# Shaping an antibody against a putative antidote protein

The starting design is an antibody Fv whose heavy-chain CDR-H1 and CDR-H2 loops lie against the target's helices, while its light chain meets a loop near the N-terminus. The target is a putative addiction module antidote protein from Tessaracoccus sp. MC1627.

Target: MTTKKTEKSTPFDAADYLDGIDDVPSYLEIALEESAEDPTAVPRALGVIARSQNMSELARRVGMSRDGLYKALSDQGNPTWSTVLKVTNALGLRFTLHAA

Starting design: VH: QVQLVQSGAEVKKPGASVKVSCKASGYISSLGFSSWVRQAPGQGIEWMGWIFPFNGITNYAQKVQGRVTMTTDRSTSTAYMDLRSLRSDDTAVYYCARTGEPGEPDTGSEYDKIVWGQGTTVTVSS VL: DVVMTQSPLSLPVTLGQPASISCRSSQSLLHSDGNNYLNWFQQRPGQSPRRLIYKASNRDSGVPDRFSGSGSGTDFTLKISRVEAEDVGFYYCMQDTQLPVTFGGGTKVEIK

A model of the two together, with the target as the first chain:
């Protein structure tokens, strides 16, 4: 029987420790705060959130393969703005902007 | 390059407590994990536990369970390890480590780098 | 707990010669994702530990290519193709496939 490869994980995968729905927007908000210092923070945080929810279902909803979405939301990914918006919409999240 | 700066050496008596701090000197993600290990004189490395700073979830090694509390303060980028009811076999160098720091593109690792503190010597003697 | 056993405990080497350190785990470190979560750390005298290898065979950033890791399941090896003076110190394997995180007992590499 062929074992299907799953998404990358370790005992230190933050996706395993997001507790409940309120952690999702809070985790992303911190990633947004850090994005000035770290341009990979938001894609990585979305990847963590996606793994904590259901990567296969999220990929289906945004019209991507599971592997494609996984790579786009990895620390090595550079997702398009369109991809980011599709993922956040699928997670029920919305960006808001504030003047400095 | 980011560094973790730990608090200075401590000399304690059995039964006392010690609280070691570990402050980042630059940017390090608060969305990763903060870990603590120790190394008794002439001995190997012993894992003490870790904390997920985002929501405070902890995992402690059985040997120190009940005597250790790990906390973080995101606003100051500082992690703390409080070890209570000290015994002579708690004499060690204590190290903090942070994971989840952003790495170079195309490395292929979720854990691009581990950053270590310089160590804090805690001596417990009667 | 996963017990990590290293051999040898002491490894005297001649500069320029290869060195090999073995690490065995009491349980398989092969995760369902196909990776072995086995790490190698170096600790030079008076310094903090430094990760050399993650996921059994991947060199960490900035680690010289004379260091290589191999193995799967329960048997793992760290090799240094040509030992340099700066390689003196202790080497530890560590598993983070499951909690608690556990380290091997260490291998002292020294120049004879």

All structures and outcomes here are computed predictions, not measurements. Numbering runs sequentially along each chain. Each variant is built on and compared with the baseline, the best design so far.

## The edges of the interface

Heavy Asn55 hydrogen-bonds to target Asp23 and the Tyr17 backbone, and heavy Asp112 grazes target Asp75. Is heavy p.Asn55Tyr + p.Asp112Tyr predicted to strengthen or weaken binding?

Result: It is predicted to weaken it. Heavy Tyr55 keeps a bond to target Asp23, but heavy Leu31 loses its backbone bond to target Tyr27 and heavy Phe52 leaves target Leu18. Added bulk may unsettle these neighbours, though either swap could be responsible.

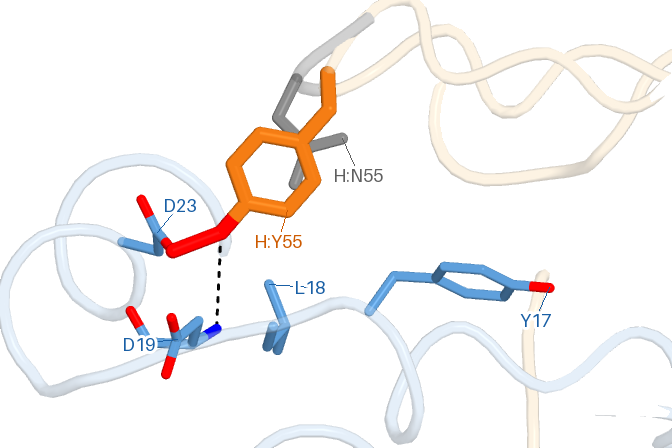
Heavy p.Asn55Tyr beside target Tyr17, Leu18, Asp19 and Asp23, with the old side chain gray, the new one orange and the target blue. These views use one predicted model apiece and draw its polar contacts as dashes; the description keeps to bonds found in a majority of the models.

Heavy Asp106 brushes target Gln76, heavy Tyr111 has no stable partner, and light Tyr37 rests on target Thr10. Does binding drop with heavy p.Asp106Leu + heavy p.Tyr111Phe + light p.Tyr37Lys?

Result: No, predicted binding holds steady. The pose moves and none of the new side chains makes firm contact, suggesting that these positions contribute little here.

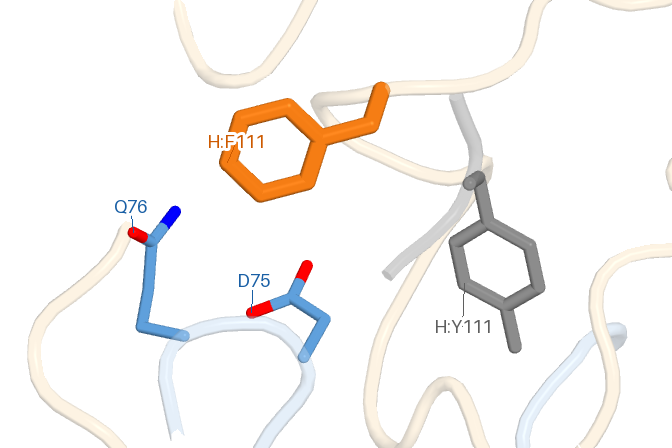
Heavy p.Tyr111Phe with target Asp75 and Gln76, the old binder overlaid on the new pose.

Light Thr97 only skims target Pro11. Is light p.Thr97Leu worth making?

Result: Not for binding, as no change is expected. Leucine also just skims the proline, probably too far away to bury much surface.

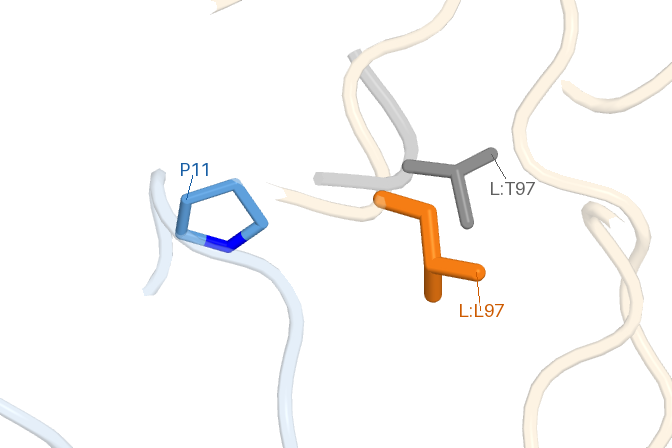
Light p.Thr97Leu beside target Pro11.

## CDR-H1 and the target helix

Heavy Ser30 hydrogen-bonds to target Glu34, while heavy Leu31 sits against target Tyr27, Ile30 and Ala31. How does heavy p.Ser30Asn + p.Leu31Phe compare with the baseline?

Result: It is predicted to match it. Both new residues keep those partners, although some nearby contacts disappear, including the salt bridge from heavy Arg74 to target Glu33.

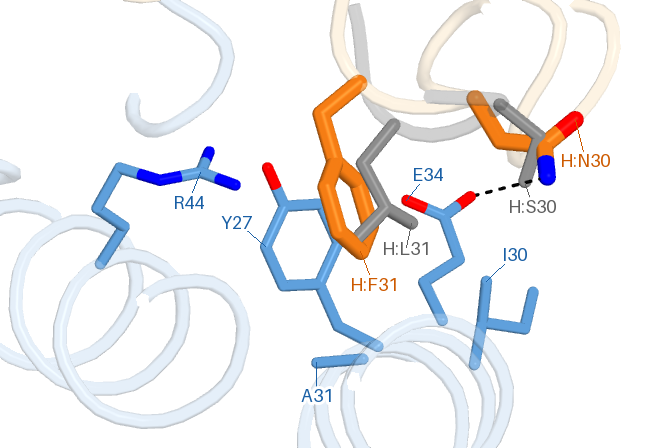
Heavy p.Ser30Asn + p.Leu31Phe with target Tyr27, Ile30, Ala31, Glu34 and Arg44.

Heavy Ser30 binds target Glu34 through both backbone and side chain, and heavy Thr99 makes no lasting contact. Does heavy p.Ser30Tyr + p.Thr99Ile reduce affinity?

Result: No, predicted affinity rises, and this becomes the baseline. Heavy Tyr30 keeps the backbone bond and leans on target Ile30, while heavy Ile99 reaches target Phe12. Extra nonpolar packing plausibly helps, but the credit cannot be divided.

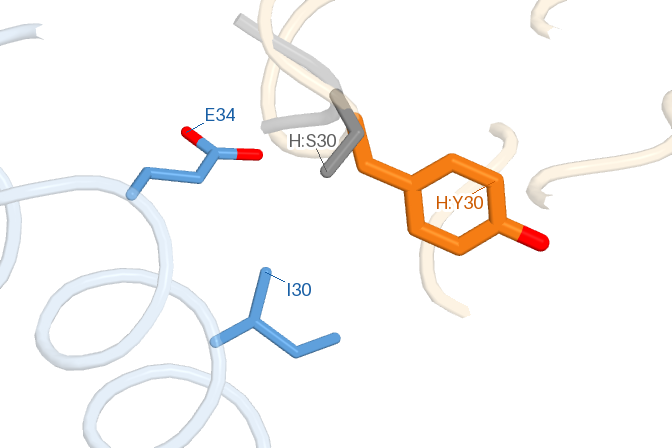
Heavy p.Ser30Tyr beside target Ile30 and Glu34.

Heavy Ser29 also hydrogen-bonds to target Glu34. Is heavy p.Ser29Gly tolerated?

Result: No, predicted affinity falls. Glycine hardly reaches the glutamate, so the missing hydroxyl is the likely cause, perhaps along with a looser loop.

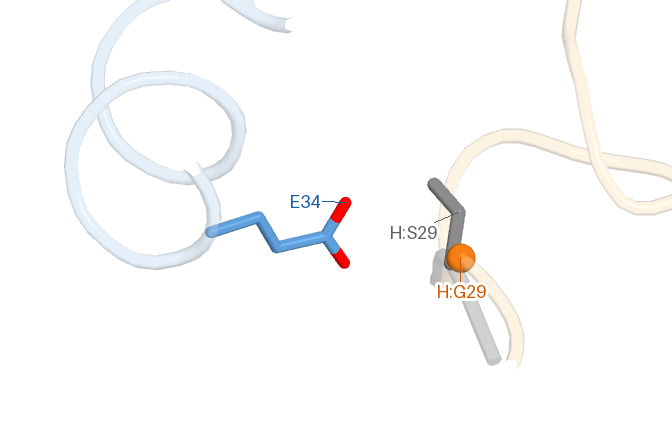
Heavy p.Ser29Gly beside target Glu34.

## The tip of CDR-H2

Heavy Phe54 covers target Leu18, Asp23, Ser26, Tyr27 and Ile30. Is heavy p.Phe54Ile predicted to strengthen or weaken binding?

Result: Neither, as predicted binding stays about the same. Isoleucine retains only target Tyr27, but heavy Asn55 now presses on target Asp23 and heavy Tyr111 on target Asp75, which may compensate.

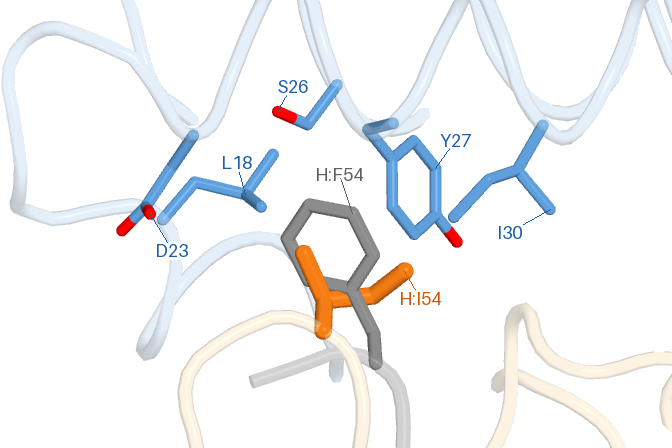
Heavy p.Phe54Ile with target Leu18, Asp23, Ser26, Tyr27 and Ile30.

Besides heavy Phe54 on that patch, heavy Ile99 touches target Phe12 and heavy Thr107 touches target Asp75. Does binding drop with heavy p.Phe54Tyr + p.Ile99Asp + p.Thr107Leu?

Result: Yes, predicted binding drops. Heavy Tyr54 adds hydrogen bonds, but the pose changes, heavy Asp99 and Leu107 lose contact, and heavy Leu31 and Asn55 each give up a bond. Placing a charge near target Phe12 is one possible cause.

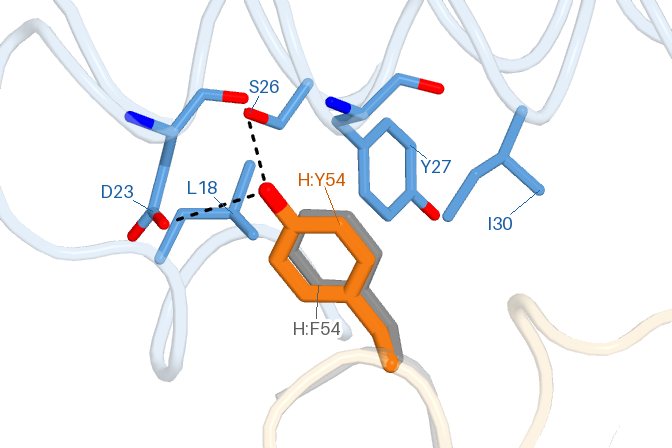
Heavy p.Phe54Tyr with target Leu18, Asp23, Ser26, Tyr27 and Ile30.

Heavy Gly103 grazes target Tyr70, and heavy Phe54 still covers its patch. Is heavy p.Phe54Ile + p.Gly103Tyr worthwhile?

Result: Not for binding, with no change expected. Heavy Ile54 again holds only target Tyr27, and heavy Tyr103 merely brushes target Arg51, apparently adding little.

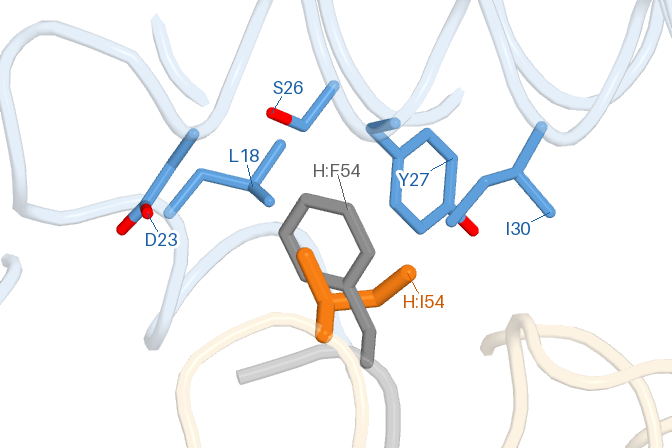
Heavy p.Phe54Ile amid target Leu18, Asp23, Ser26, Tyr27 and Ile30.

Light Tyr37 lies on target Thr10, away from heavy Phe54's patch. How does heavy p.Phe54Val + light p.Tyr37Leu measure up?

Result: It probably matches the baseline. Valine keeps target Tyr27 and leucine keeps target Thr10, so smaller nonpolar groups seem sufficient at both sites.

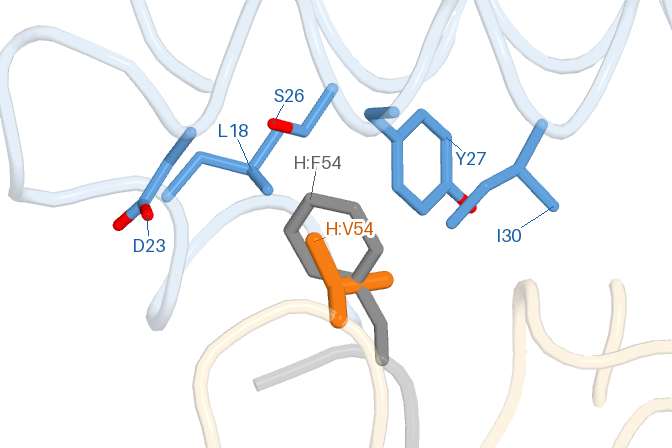
Heavy p.Phe54Val with target Leu18, Asp23, Ser26, Tyr27 and Ile30.

Heavy Pro53 has no regular contact with the target. Does heavy p.Pro53Leu reduce affinity?

Result: No, predicted affinity increases, and the swap joins the baseline. Leucine makes no steady contact either. Elsewhere, heavy Glu104 settles on target Tyr70 and heavy Tyr30 leaves target Ile30. The contacts do not clearly explain the gain, which may come from altered loop shape.

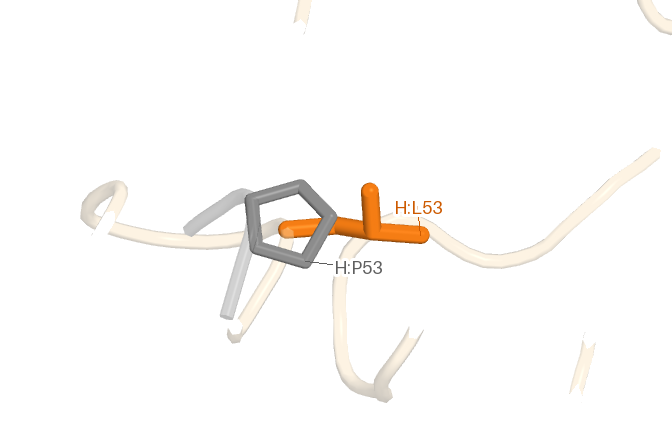
Heavy p.Pro53Leu, with no target residue near enough to draw.

## Across the heavy-chain loops

Heavy Tyr30 holds target Glu34 through its backbone, and heavy Thr107 hydrogen-bonds to target Asp75. Is heavy p.Tyr30Thr + p.Thr107Arg tolerated?

Result: Yes, with predicted affinity unchanged. Threonine adds a side-chain bond to target Glu34, and arginine forms a salt bridge with target Asp75. These polar contacts may only repay the cost of displacing water.

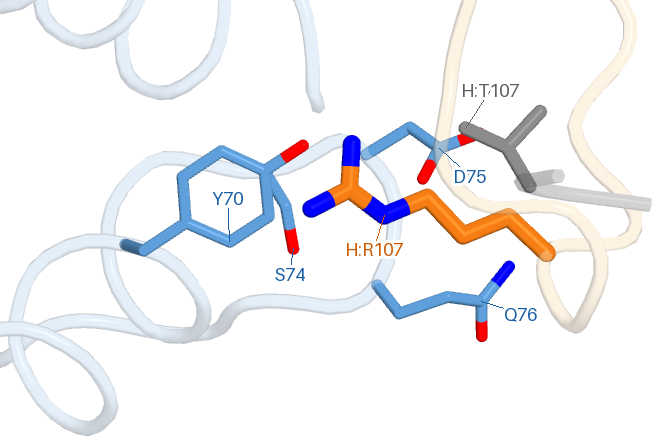
Heavy p.Thr107Arg with target Tyr70, Ser74, Asp75 and Gln76.

Heavy Phe52 nestles among target Ala14, Tyr17, Leu18 and Tyr27. Is heavy p.Phe52Tyr predicted to strengthen or weaken binding?

Result: It is predicted to weaken it greatly. Tyrosine loses target Leu18 and Tyr27, and heavy Leu31 loses its backbone bond. This largely nonpolar pocket probably cannot accommodate the hydroxyl.

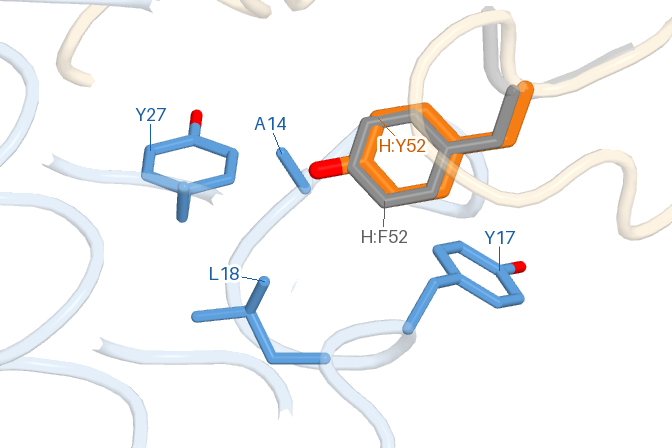
Heavy p.Phe52Tyr with target Ala14, Tyr17, Leu18 and Tyr27.

Heavy Leu31 fits against target Tyr27, Ile30 and Ala31, and heavy Asn55 bonds to target Tyr17 and Asp23. Does binding drop with heavy p.Leu31Trp + p.Asn55Ile?

Result: Yes, predicted binding drops steeply. No reliable pose emerges, so the new contacts are unknown. Tryptophan may be too large, and isoleucine cannot supply asparagine's side-chain hydrogen bonds.

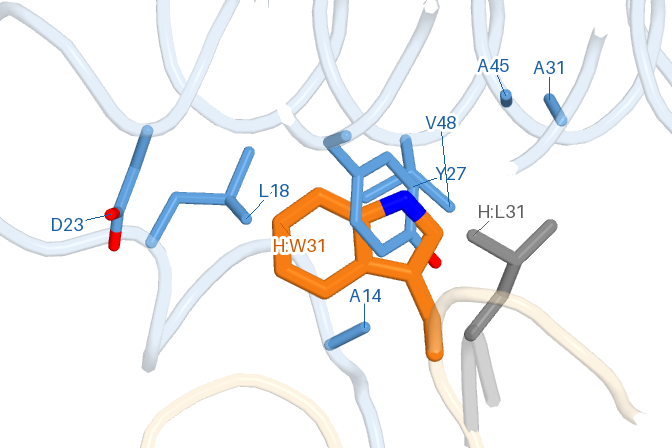
Heavy p.Leu31Trp overlaid on the earlier pose, with target residues including Tyr27, Ala31, Ala45 and Val48.

## The target's N-terminal region

Heavy Trp50 lies on target Phe12 and Tyr17, while light His31 touches target Lys8 and bonds to the Ser9 backbone. Is heavy p.Trp50Tyr + light p.His31Gln worth making?

Result: Probably not, since binding is predicted to fall. Heavy Tyr50 keeps both aromatic partners and gains hydrogen bonds, but light Gln31 scarcely reaches the target. The smaller ring or the lost histidine contacts could be responsible.

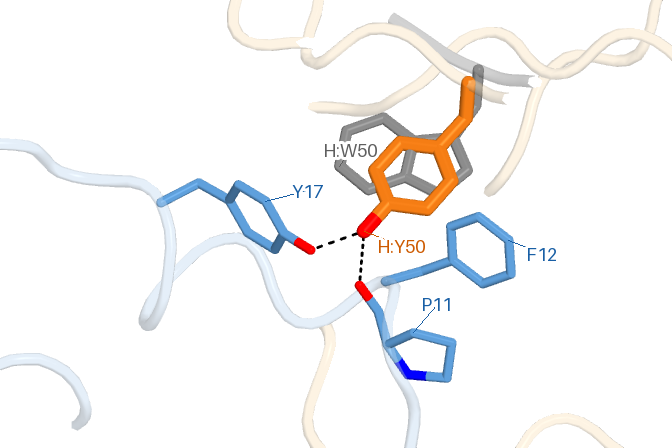
Heavy p.Trp50Tyr with target Pro11, Phe12 and Tyr17.

## CDR-H3

Heavy Gly100 and Asp112 lack stable partners, and heavy Pro102 brushes target Phe12, Ala14, Tyr27 and Val48. How does heavy p.Gly100Pro + p.Pro102Tyr + p.Asp112His compare with the baseline?

Result: It probably outperforms it and becomes the new baseline. Heavy Tyr102 rests on target Asp13 and Arg51, heavy His112 meets target Asp75, and CDR-H1 gains contacts too. Proline may stiffen the loop, and removing aspartate may ease charge repulsion, but no swap is tested alone.

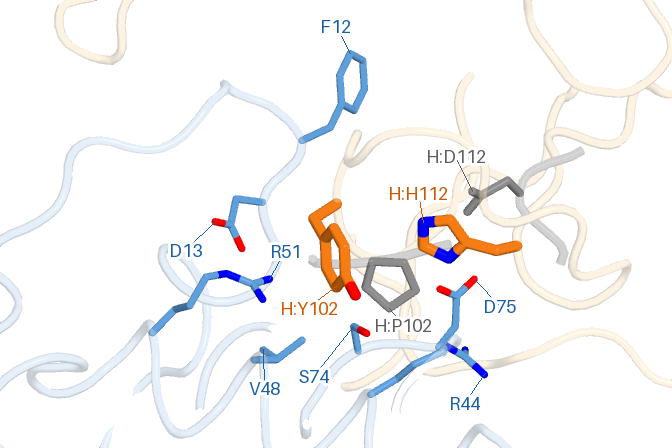
Heavy p.Pro102Tyr + p.Asp112His with target residues including Asp13, Arg51 and Asp75.

Heavy Glu104 touches and hydrogen-bonds to target Tyr70. Does heavy p.Glu104Phe reduce affinity?

Result: No, predicted affinity seems steady. Phenylalanine keeps no lasting contact, suggesting that the bond contributes little.

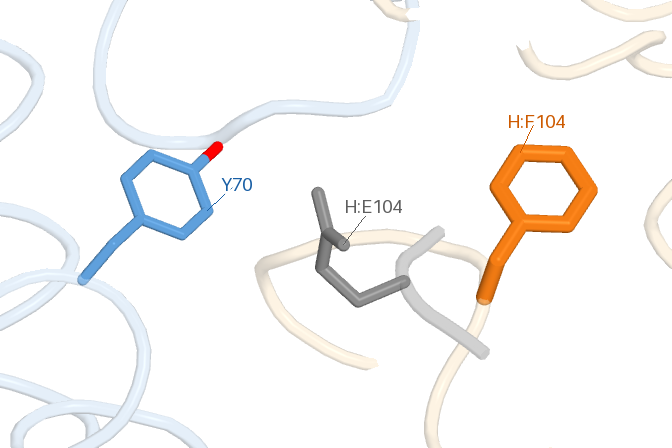
Heavy p.Glu104Phe near target Tyr70.

## The complete interface

The best design carries heavy p.Ser30Tyr + p.Pro53Leu + p.Thr99Ile + p.Gly100Pro + p.Pro102Tyr + p.Asp112His. It is predicted to bind far better than the start, with a confidently modelled interface.

Final design: VH: QVQLVQSGAEVKKPGASVKVSCKASGYISYLGFSSWVRQAPGQGIEWMGWIFLFNGITNYAQKVQGRVTMTTDRSTSTAYMDLRSLRSDDTAVYYCARIPEYGEPDTGSEYHKIVWGQGTTVTVSS VL: DVVMTQSPLSLPVTLGQPASISCRSSQSLLHSDGNNYLNWFQQRPGQSPRRLIYKASNRDSGVPDRFSGSGSGTDFTLKISRVEAEDVGFYYCMQDTQLPVTFGGGTKVEIK

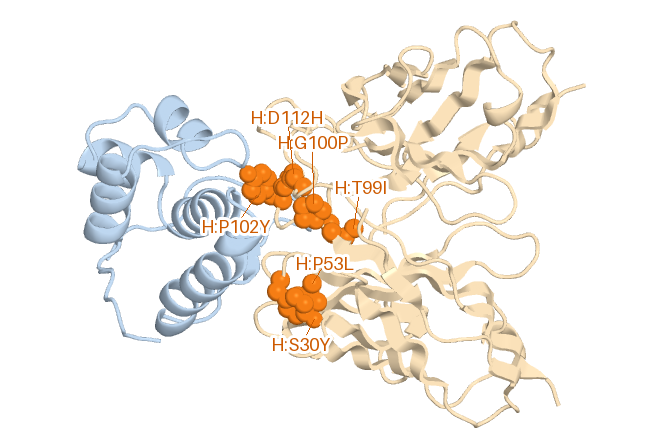
The final complex, with the target pale blue, the binder pale orange and the changed side chains as orange spheres.

The predictions favor a nonpolar core over target Phe12, Ala14, Tyr17, Leu18 and Tyr27, formed by heavy Leu31, Phe33, Trp50 and Phe52. Heavy position 52 prefers phenylalanine to tyrosine, while heavy 54 accepts smaller hydrophobic residues.

Around that core, they favor hydrogen-bonding side chains: heavy Ser29 for target Glu34 and, less certainly, heavy Asn55 for target Asp23. Heavy position 30 is permissive, with every residue tried keeping the backbone bond to target Glu34. In CDR-H3, the favored combination is Ile99, Pro100, Tyr102 and His112, supported by Leu53 in CDR-H2.

Avoid a hydroxyl at heavy 52 and glycine at heavy 29. Treat tryptophan at heavy 31, aspartate at heavy 99 and replacements of heavy Trp50, heavy Asn55 or light His31 with caution, since each appears only in combined swaps predicted to weaken binding.